# Substitutions in a helical minibinder against a TIGR01244 family phosphatase

A lone cysteine, followed closely by two arginines, marks the site considered here on a TIGR01244 family phosphatase from Alphaproteobacteria. The binder is a 64-residue miniprotein with two helices joined by a loop. All structures and effects on binding are computer predictions, not measurements.

Target sequence: MSDFRRVTDEFTTAPQISLADVAEAARLGFRTVINNRPDGEDPAQPSSAEMEAAAKAAGLAYHHIPVRGGPTPDQVEQTRELLSTAEGPILAFCRSGTRSIVTWSLAQATSGARAPDELIGLGRAAGYDLSGVLGG

Starting binder sequence: MKKKYEKKYKKLLKKLKKYNKDVEKKYKKYGDDSPEYYKPLRSLSKLFFKIDKLKKKIKKLDKQ

Predicted starting complex, target first:
């Protein structure tokens, strides 16, 4: 059963997804997958190459943006560009979904698309505490 | 003026690298759903806003 945690109409985060979850994402109308998990964090995790093949087979765009602790400025910029250019809705994942939503929230805040208080509220509704990232 | 901003930008990037190493260490020890991971991210996000502001200033000066 897929654990997709909707943040907005256009952005959903998830813990590690399976190859079967990629097919389910396509059936649910997702158009782009962002993998925020570095390869090799867990021996059982699918590799980025395996995830890419599954995404292509399902007709989804695929991007690997591996976040190791917090995102880098280049990764936030890359995410900001994807949010404006990629075919949505977007499904992003890492181990727990946290790095994905953190990276998304910094991209949103630095572009001015959403205020920090709004982002904290959206995160909380999806089950994530962004107050430590965005709060004063 | 551009040189001063570039020097500050490089200094803040070094500071960000240090915070990212701390965040990665906390992630590896406690996971990314722990307060030990979330707490240091606040310092990182403040740095992100400073770096982004400087990057925009430098980019604007490059266009002149």
């Amino acid at each position: 059963m897929s654990d997709f945690r909707r943040v907005t109409d256009e952005f959903t985060t998830a813990p590690q997804i399976s190859l079967a979850d990629v097919a389910e994402a396509a059936r649910l109308g997702f158009r782009t997958v962002i993998n925020n998990r570095p390869d090799g964090e867990d021996p059982a995790q699918p590799s980025s190459a395996e995830m890419e093949a599954a995404a292509k087979a399902a007709g989804l765009a695929y991007h690997h943006i591996p976040v190791r602790g917090g995102p880098t400025p280049d990764q936030v910029e890359q995410t900001r560009e994807l949010l404006s250019t990629a075919e949505g809705p977007i499904l992003a994942f890492c181990r727990s979904g946290t790095r994905s939503i953190v990276t998304w929230s910094l991209a949103q805040a630095t572009s001015g698309a959403r205020a920090p208080d709004e982002l904290i509220g959206l995160g909380r509704a999806a089950g994530y505490d962004l107050s430590g990232v965005l709060g004063g | 003026m551009k040189k001063k901003y570039e020097k500050k930008y490089k200094k803040l990037l070094k500071k960000l690298k240090k915070y990212n190493k701390d965040v990665e260490k906390k992630y590896k020890k406690y996971g990314d759903d722990s307060p030990e991971y979330y707490k240091p991210l606040r310092s990182l996000s403040k740095l992100f806003f400073k770096i982004d502001k400087l990057k925009k200033k430098i980019k604007k000066l490059d266009k002149q």

At the start, the binder's first helix runs along target residues Arg68 to Pro73, and its acidic loop faces target Arg95 and Arg99. Its second helix covers a largely nonpolar surface that includes target Leu106 and Val133. Each design is made from the running best and compared with it.

## Design 1: F48H

With F48H, predicted affinity is much higher. In the second helix, binder Phe48 rests against target Pro71, Thr72, Pro73, Val76 and Leu106. Histidine keeps most of this packing and adds a hydrogen bond to the Pro71 backbone, while binder Leu44 gains contact with target Gly70. A ring that also satisfies a backbone polar group probably suits this spot better than a purely nonpolar one. F48H is carried forward.

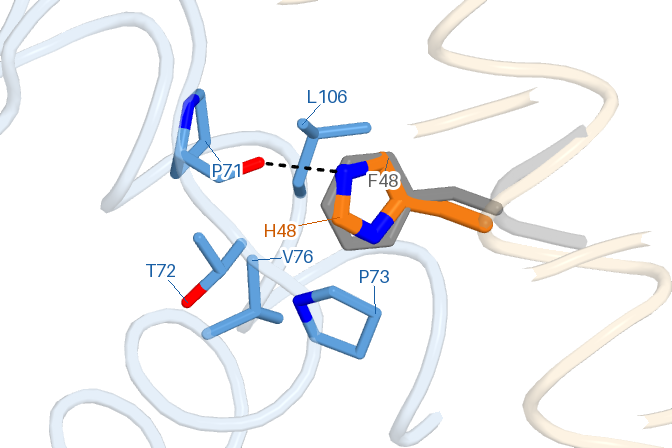
F48H with Pro71, Thr72, Pro73, Val76 and Leu106, showing the old side chain in gray, the new in orange and these target residues in blue. In every panel, a dashed line is a polar contact in that particular model; the discussion ignores those that don't recur across predictions.

## Design 2: E24P

Predicted affinity falls sharply with E24P. Binder Glu24 lies against target Arg68, whereas proline makes no lasting contact. Proline also lacks the amide hydrogen that a helical backbone needs, so it may distort the first helix. Glu24 stays.

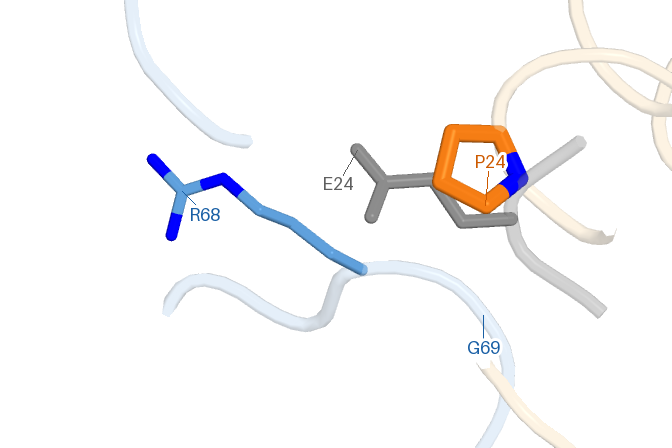
E24P beside target Arg68 and Gly69.

## Design 3: L16Y

L16Y leaves predicted binding about the same. In the first helix, binder Leu16 touches target Pro73; tyrosine also reaches Pro71 and Thr72 and hydrogen-bonds to the Pro71 backbone. Binder Leu44 loses its contact with target Gly70, which may offset these additions. The substitution is not kept.

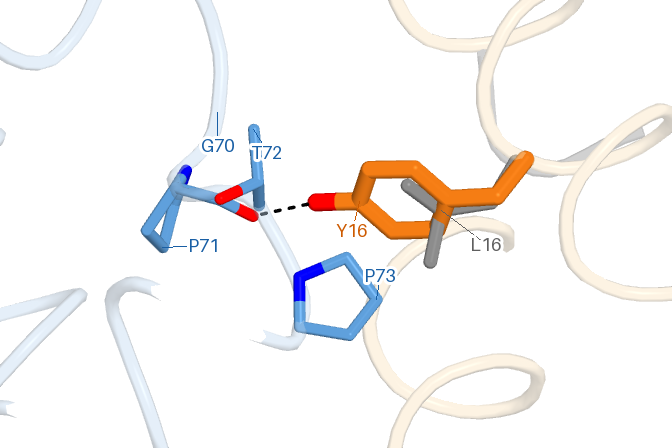
L16Y with target Gly70, Pro71, Thr72 and Pro73.

## Design 4: Y27H + R42Q

Predicted affinity is essentially unchanged by Y27H + R42Q. In the first helix, binder Tyr27 hydrogen-bonds to target Glu41 and Arg99, which histidine only grazes. In the second, Gln42 keeps the contact of Arg42 with target Gly132 but loses its bond to the Gly135 backbone. The contacts do not explain why these losses are tolerated, and neither substitution is retained.

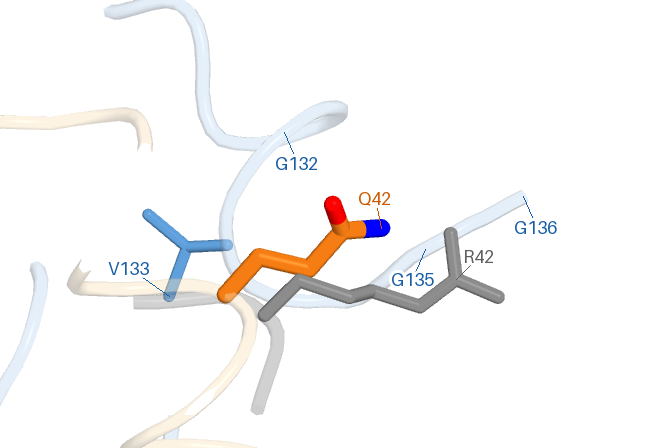
R42Q with target Gly132, Val133, Gly135 and Gly136.

## Design 5: N20F

N20F is predicted to impair binding. Binder Asn20, in the first helix, hydrogen-bonds to the backbone of target Gly70 and Pro71. Phenylalanine spreads over target Gly69 to Thr72 but cannot form those bonds. Broader packing seems a poor exchange for pairing with this backbone, and Asn20 remains.

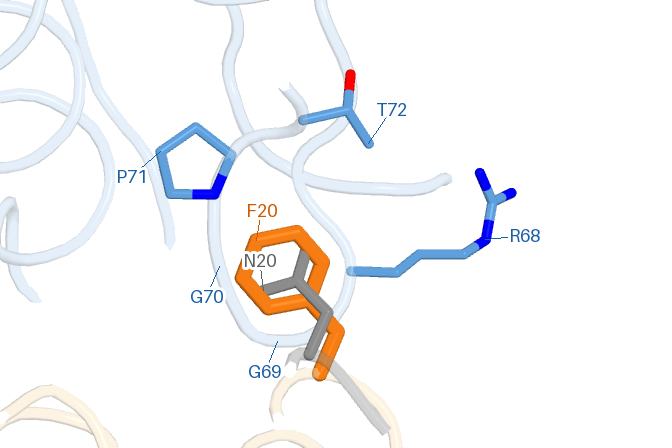
N20F along target Arg68 to Thr72.

## Design 6: L44H

Predicted binding is weaker with L44H. Binder Leu44, in the second helix, sits against target Gly70. Histidine retains that contact and adds packing and a backbone hydrogen bond at target Pro71, so the contacts alone do not explain the result. Burying a polar ring may cost more than the bond returns. Leucine is kept.

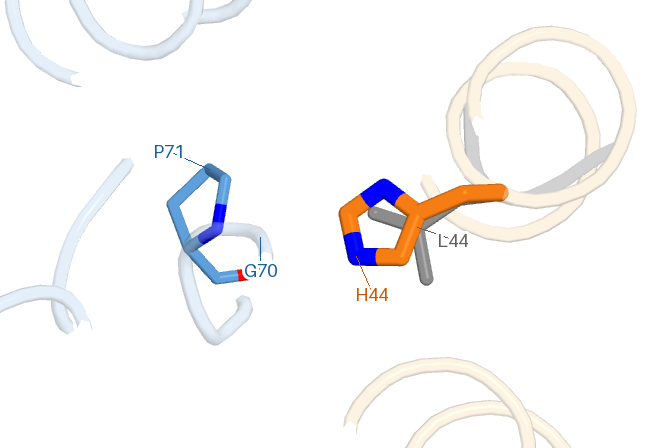
L44H beside target Gly70 and Pro71.

## Design 7: G31D

Predicted affinity rises with G31D. Gly31, in the binder loop, scarcely reaches target Arg95, whereas aspartate forms a salt bridge and a backbone hydrogen bond with it. This pairing plausibly accounts for the gain, although binder Asp32 gives up its own bonds to target Arg95 and Ser96. The running best now carries F48H + G31D.

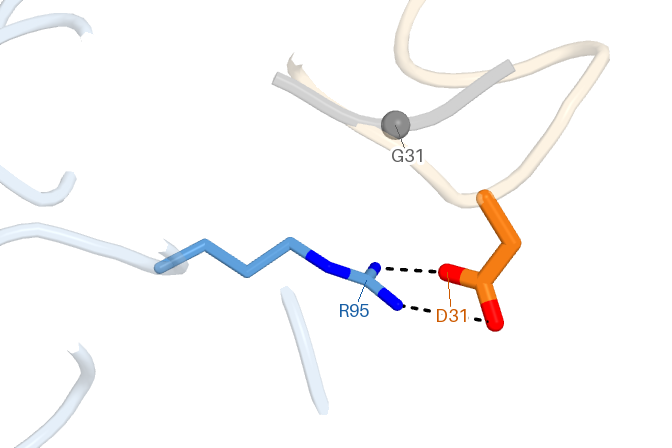
G31D with target Arg95, the old binder overlaid on the new pose.

## Design 8: D52A

D52A makes predicted binding much weaker. Binder Asp52, in the second helix, forms a salt bridge with target Arg80, while alanine finds no stable partner. Losing this charge pair is the likeliest cause, though some binder loop contacts with target Arg95 also disappear. Asp52 is retained.

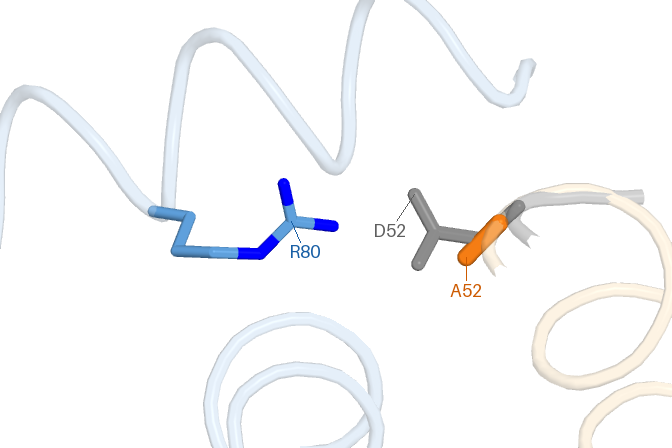
D52A with target Arg80.

## Design 9: D33Q

With D33Q, predicted affinity falls steeply. In the binder loop, Asp33 touches target Arg95, hydrogen-bonds to Ser96, makes a backbone hydrogen bond with Thr98 and pairs with Arg99. The longer, neutral glutamine only brushes the surface, suggesting that this basic site prefers a compact carboxylate. The running best stands.

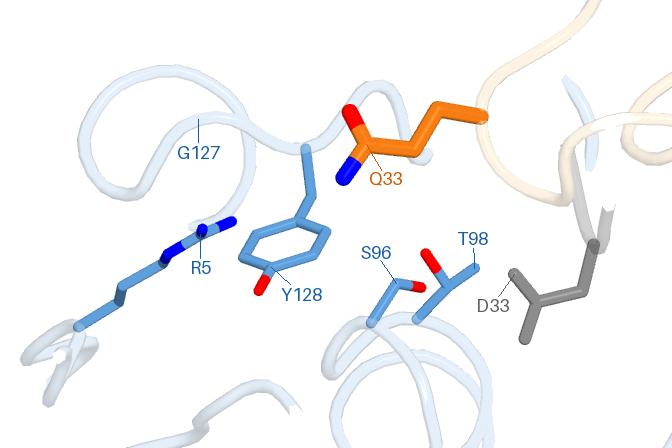
D33Q with target Arg5, Ser96, Thr98, Gly127 and Tyr128, the old binder overlaid on the new pose.

## Design 10: Y27M

Y27M is predicted to impair binding severely. In the running best, binder Tyr27 lies against target Gly69 and Arg99; methionine meets Arg68 and Arg99. The binder loop also changes partners, with Asp31 and Asp33 losing backbone hydrogen bonds to target Arg95 and Thr98, respectively. That rearrangement may contribute to the loss. The design is set aside.

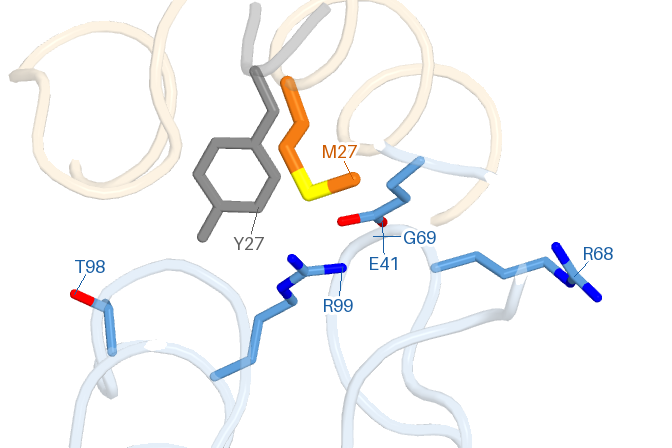
Y27M among target Glu41, Arg68, Gly69, Thr98 and Arg99.

## Design 11: Y38Q

Predicted affinity holds roughly steady with Y38Q. Binder Tyr38, in the second helix, hydrogen-bonds to the target Gly69 backbone and contacts Gly70, Val102 and Val133. Glutamine makes only glancing contacts, but the binder shifts, and its Tyr27 and Asp32 gain bonds to target Arg95. These may compensate. Y38Q is not adopted.

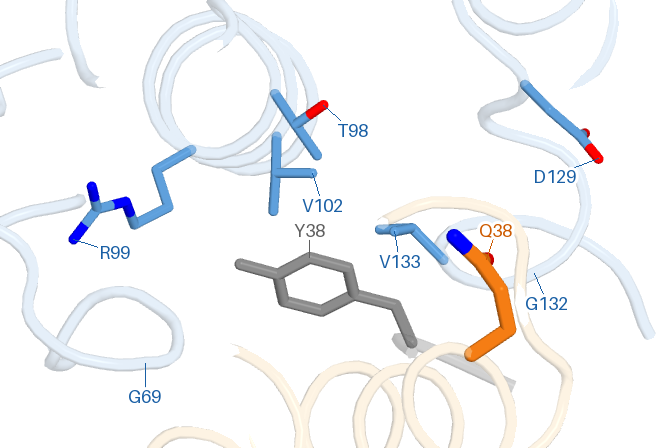
Y38Q with target residues including Gly69, Val102, Asp129, Gly132 and Val133.

## Design 12: V23A

V23A has little effect on predicted binding. Valine and alanine both reach target Gly69 from the first helix, so the extra methyl groups appear dispensable. The binder loop loses the same backbone bonds as in design 10, a warning against blaming that outcome on those bonds alone. Val23 stays.

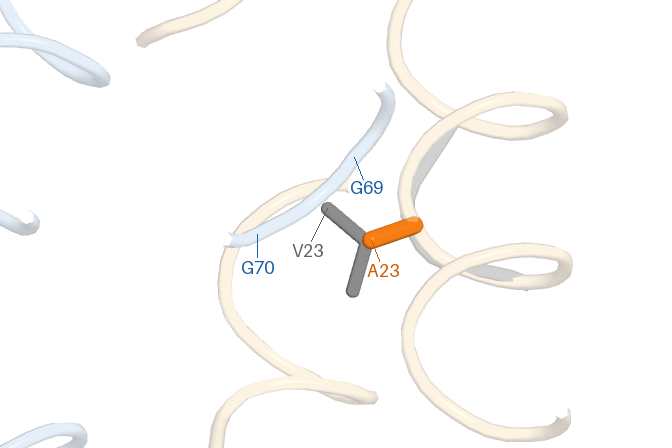
V23A beside target Gly69 and Gly70.

## Design 13: S34D

Predicted affinity is far lower with S34D. Ser34, in the binder loop, only skims target Thr98, and aspartate holds no target contact, so direct interactions explain little. Another negative charge after three consecutive aspartates may disturb the loop's shape. Serine is kept.

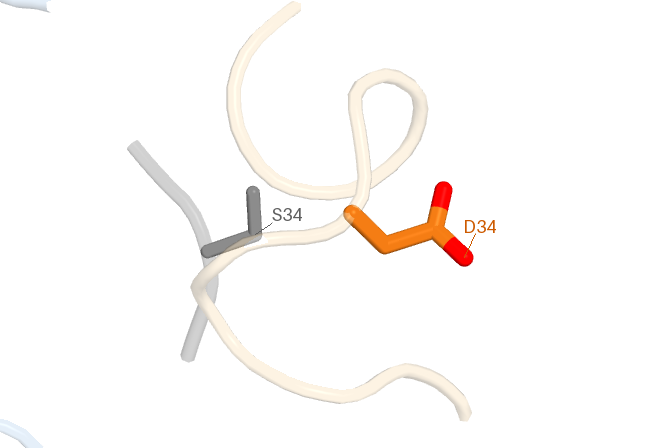
S34D with the old binder overlaid on the new pose and no target residue near enough to draw.

## Design 14: Y27M + D31G

Together, Y27M + D31G are predicted to improve binding. Binder Met27 lies against target Glu41 and Arg99, where tyrosine met Gly69 and Arg99, and the restored Gly31 gives up the bonds to target Arg95. The binder repositions, and its Asp32 regains a salt bridge with target Arg95 and hydrogen bonds with Ser96 and Thr98.

This design differs from design 10 only at position 31, so the effect of methionine depends on that residue. Glycine may give the loop the freedom to seat Asp32 alongside Met27. This design becomes the running best.

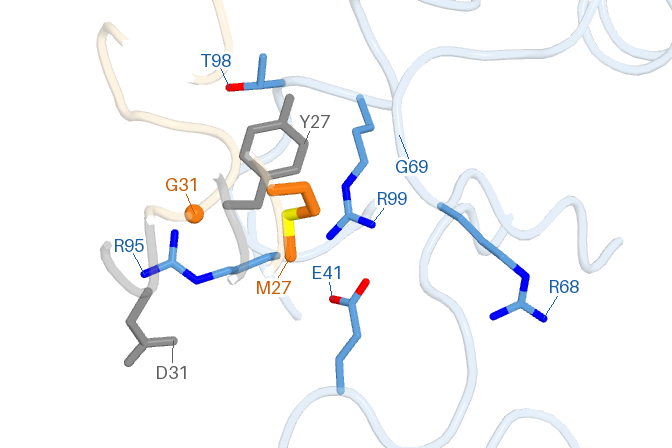
Y27M + D31G with target Glu41, Arg68, Gly69, Arg95, Thr98 and Arg99.

## Design 15: S45A

Predicted binding is much the same after S45A. In the second helix, alanine keeps the packing of binder Ser45 against target Val133 but loses the hydrogen bond to its backbone. That bond may be worth little more than the bonds to water it replaces. Ser45 remains.

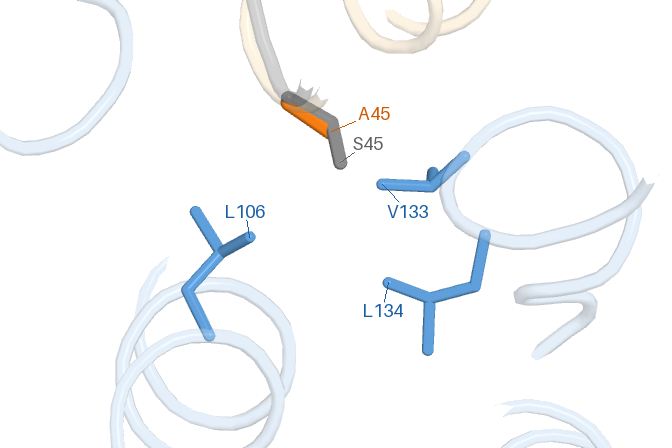
S45A with target Leu106, Val133 and Leu134.

## Design 16: Y38F

Y38F lowers predicted affinity. In the current pose, binder Tyr38 hydrogen-bonds to target Thr98. Phenylalanine touches Thr98 and Val133 but lacks the hydroxyl for that bond. Since glutamine is tolerated in design 11, a polar group may matter more here than the ring, although the two backgrounds differ. Tyrosine is retained.

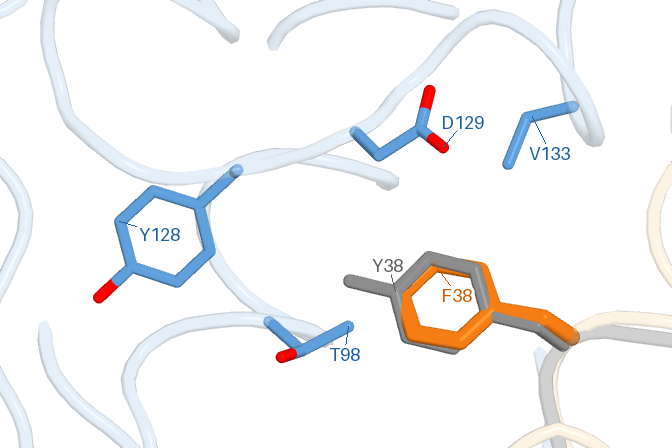
Y38F with target Thr98, Tyr128, Asp129 and Val133.

## The final design: Y27M + F48H

Design 14 is the best overall. With position 31 back to glycine, it differs from the start only by Y27M + F48H. Its predicted affinity is far higher than that of the starting binder, and its interface is modelled with confidence.

Final binder sequence: MKKKYEKKYKKLLKKLKKYNKDVEKKMKKYGDDSPEYYKPLRSLSKLHFKIDKLKKKIKKLDKQ

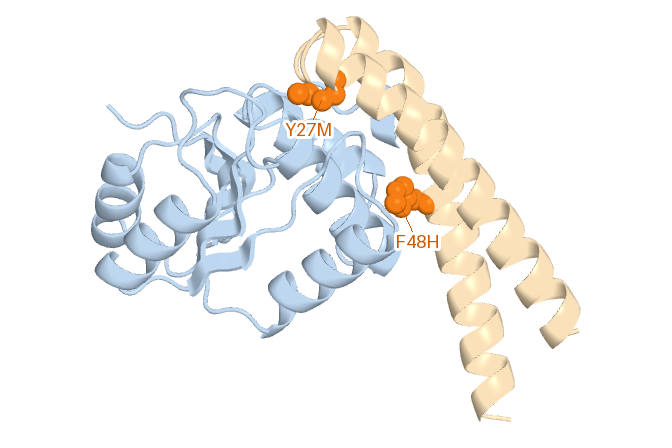
The whole final complex, with the target in pale blue, the binder in pale orange and the side chains that differ from the start as orange spheres.

## What this target wants from a binder

Along target Gly69 to Pro73, the predictions favor selective hydrogen bonding to the backbone: a polar ring at binder His48 and a small amide at Asn20, with nonpolar Leu44 alongside. They also favor short acidic side chains opposite arginines, with binder Asp32 and Asp33 at the site formed by target Arg95 to Arg99, and binder Asp52 at target Arg80. Flexible, nonpolar methionine is preferred at binder position 27 when position 31 is glycine, and Tyr38 is best left with its hydroxyl.

Binder positions 16, 23, 42 and 45 tolerate the substitutions tried, without predicted gain. The predictions argue against proline at position 24, phenylalanine at 20 or 38, histidine at 44, removing the charge at 33 or 52, extending the run of aspartates to 34, and combining Met27 with Asp31.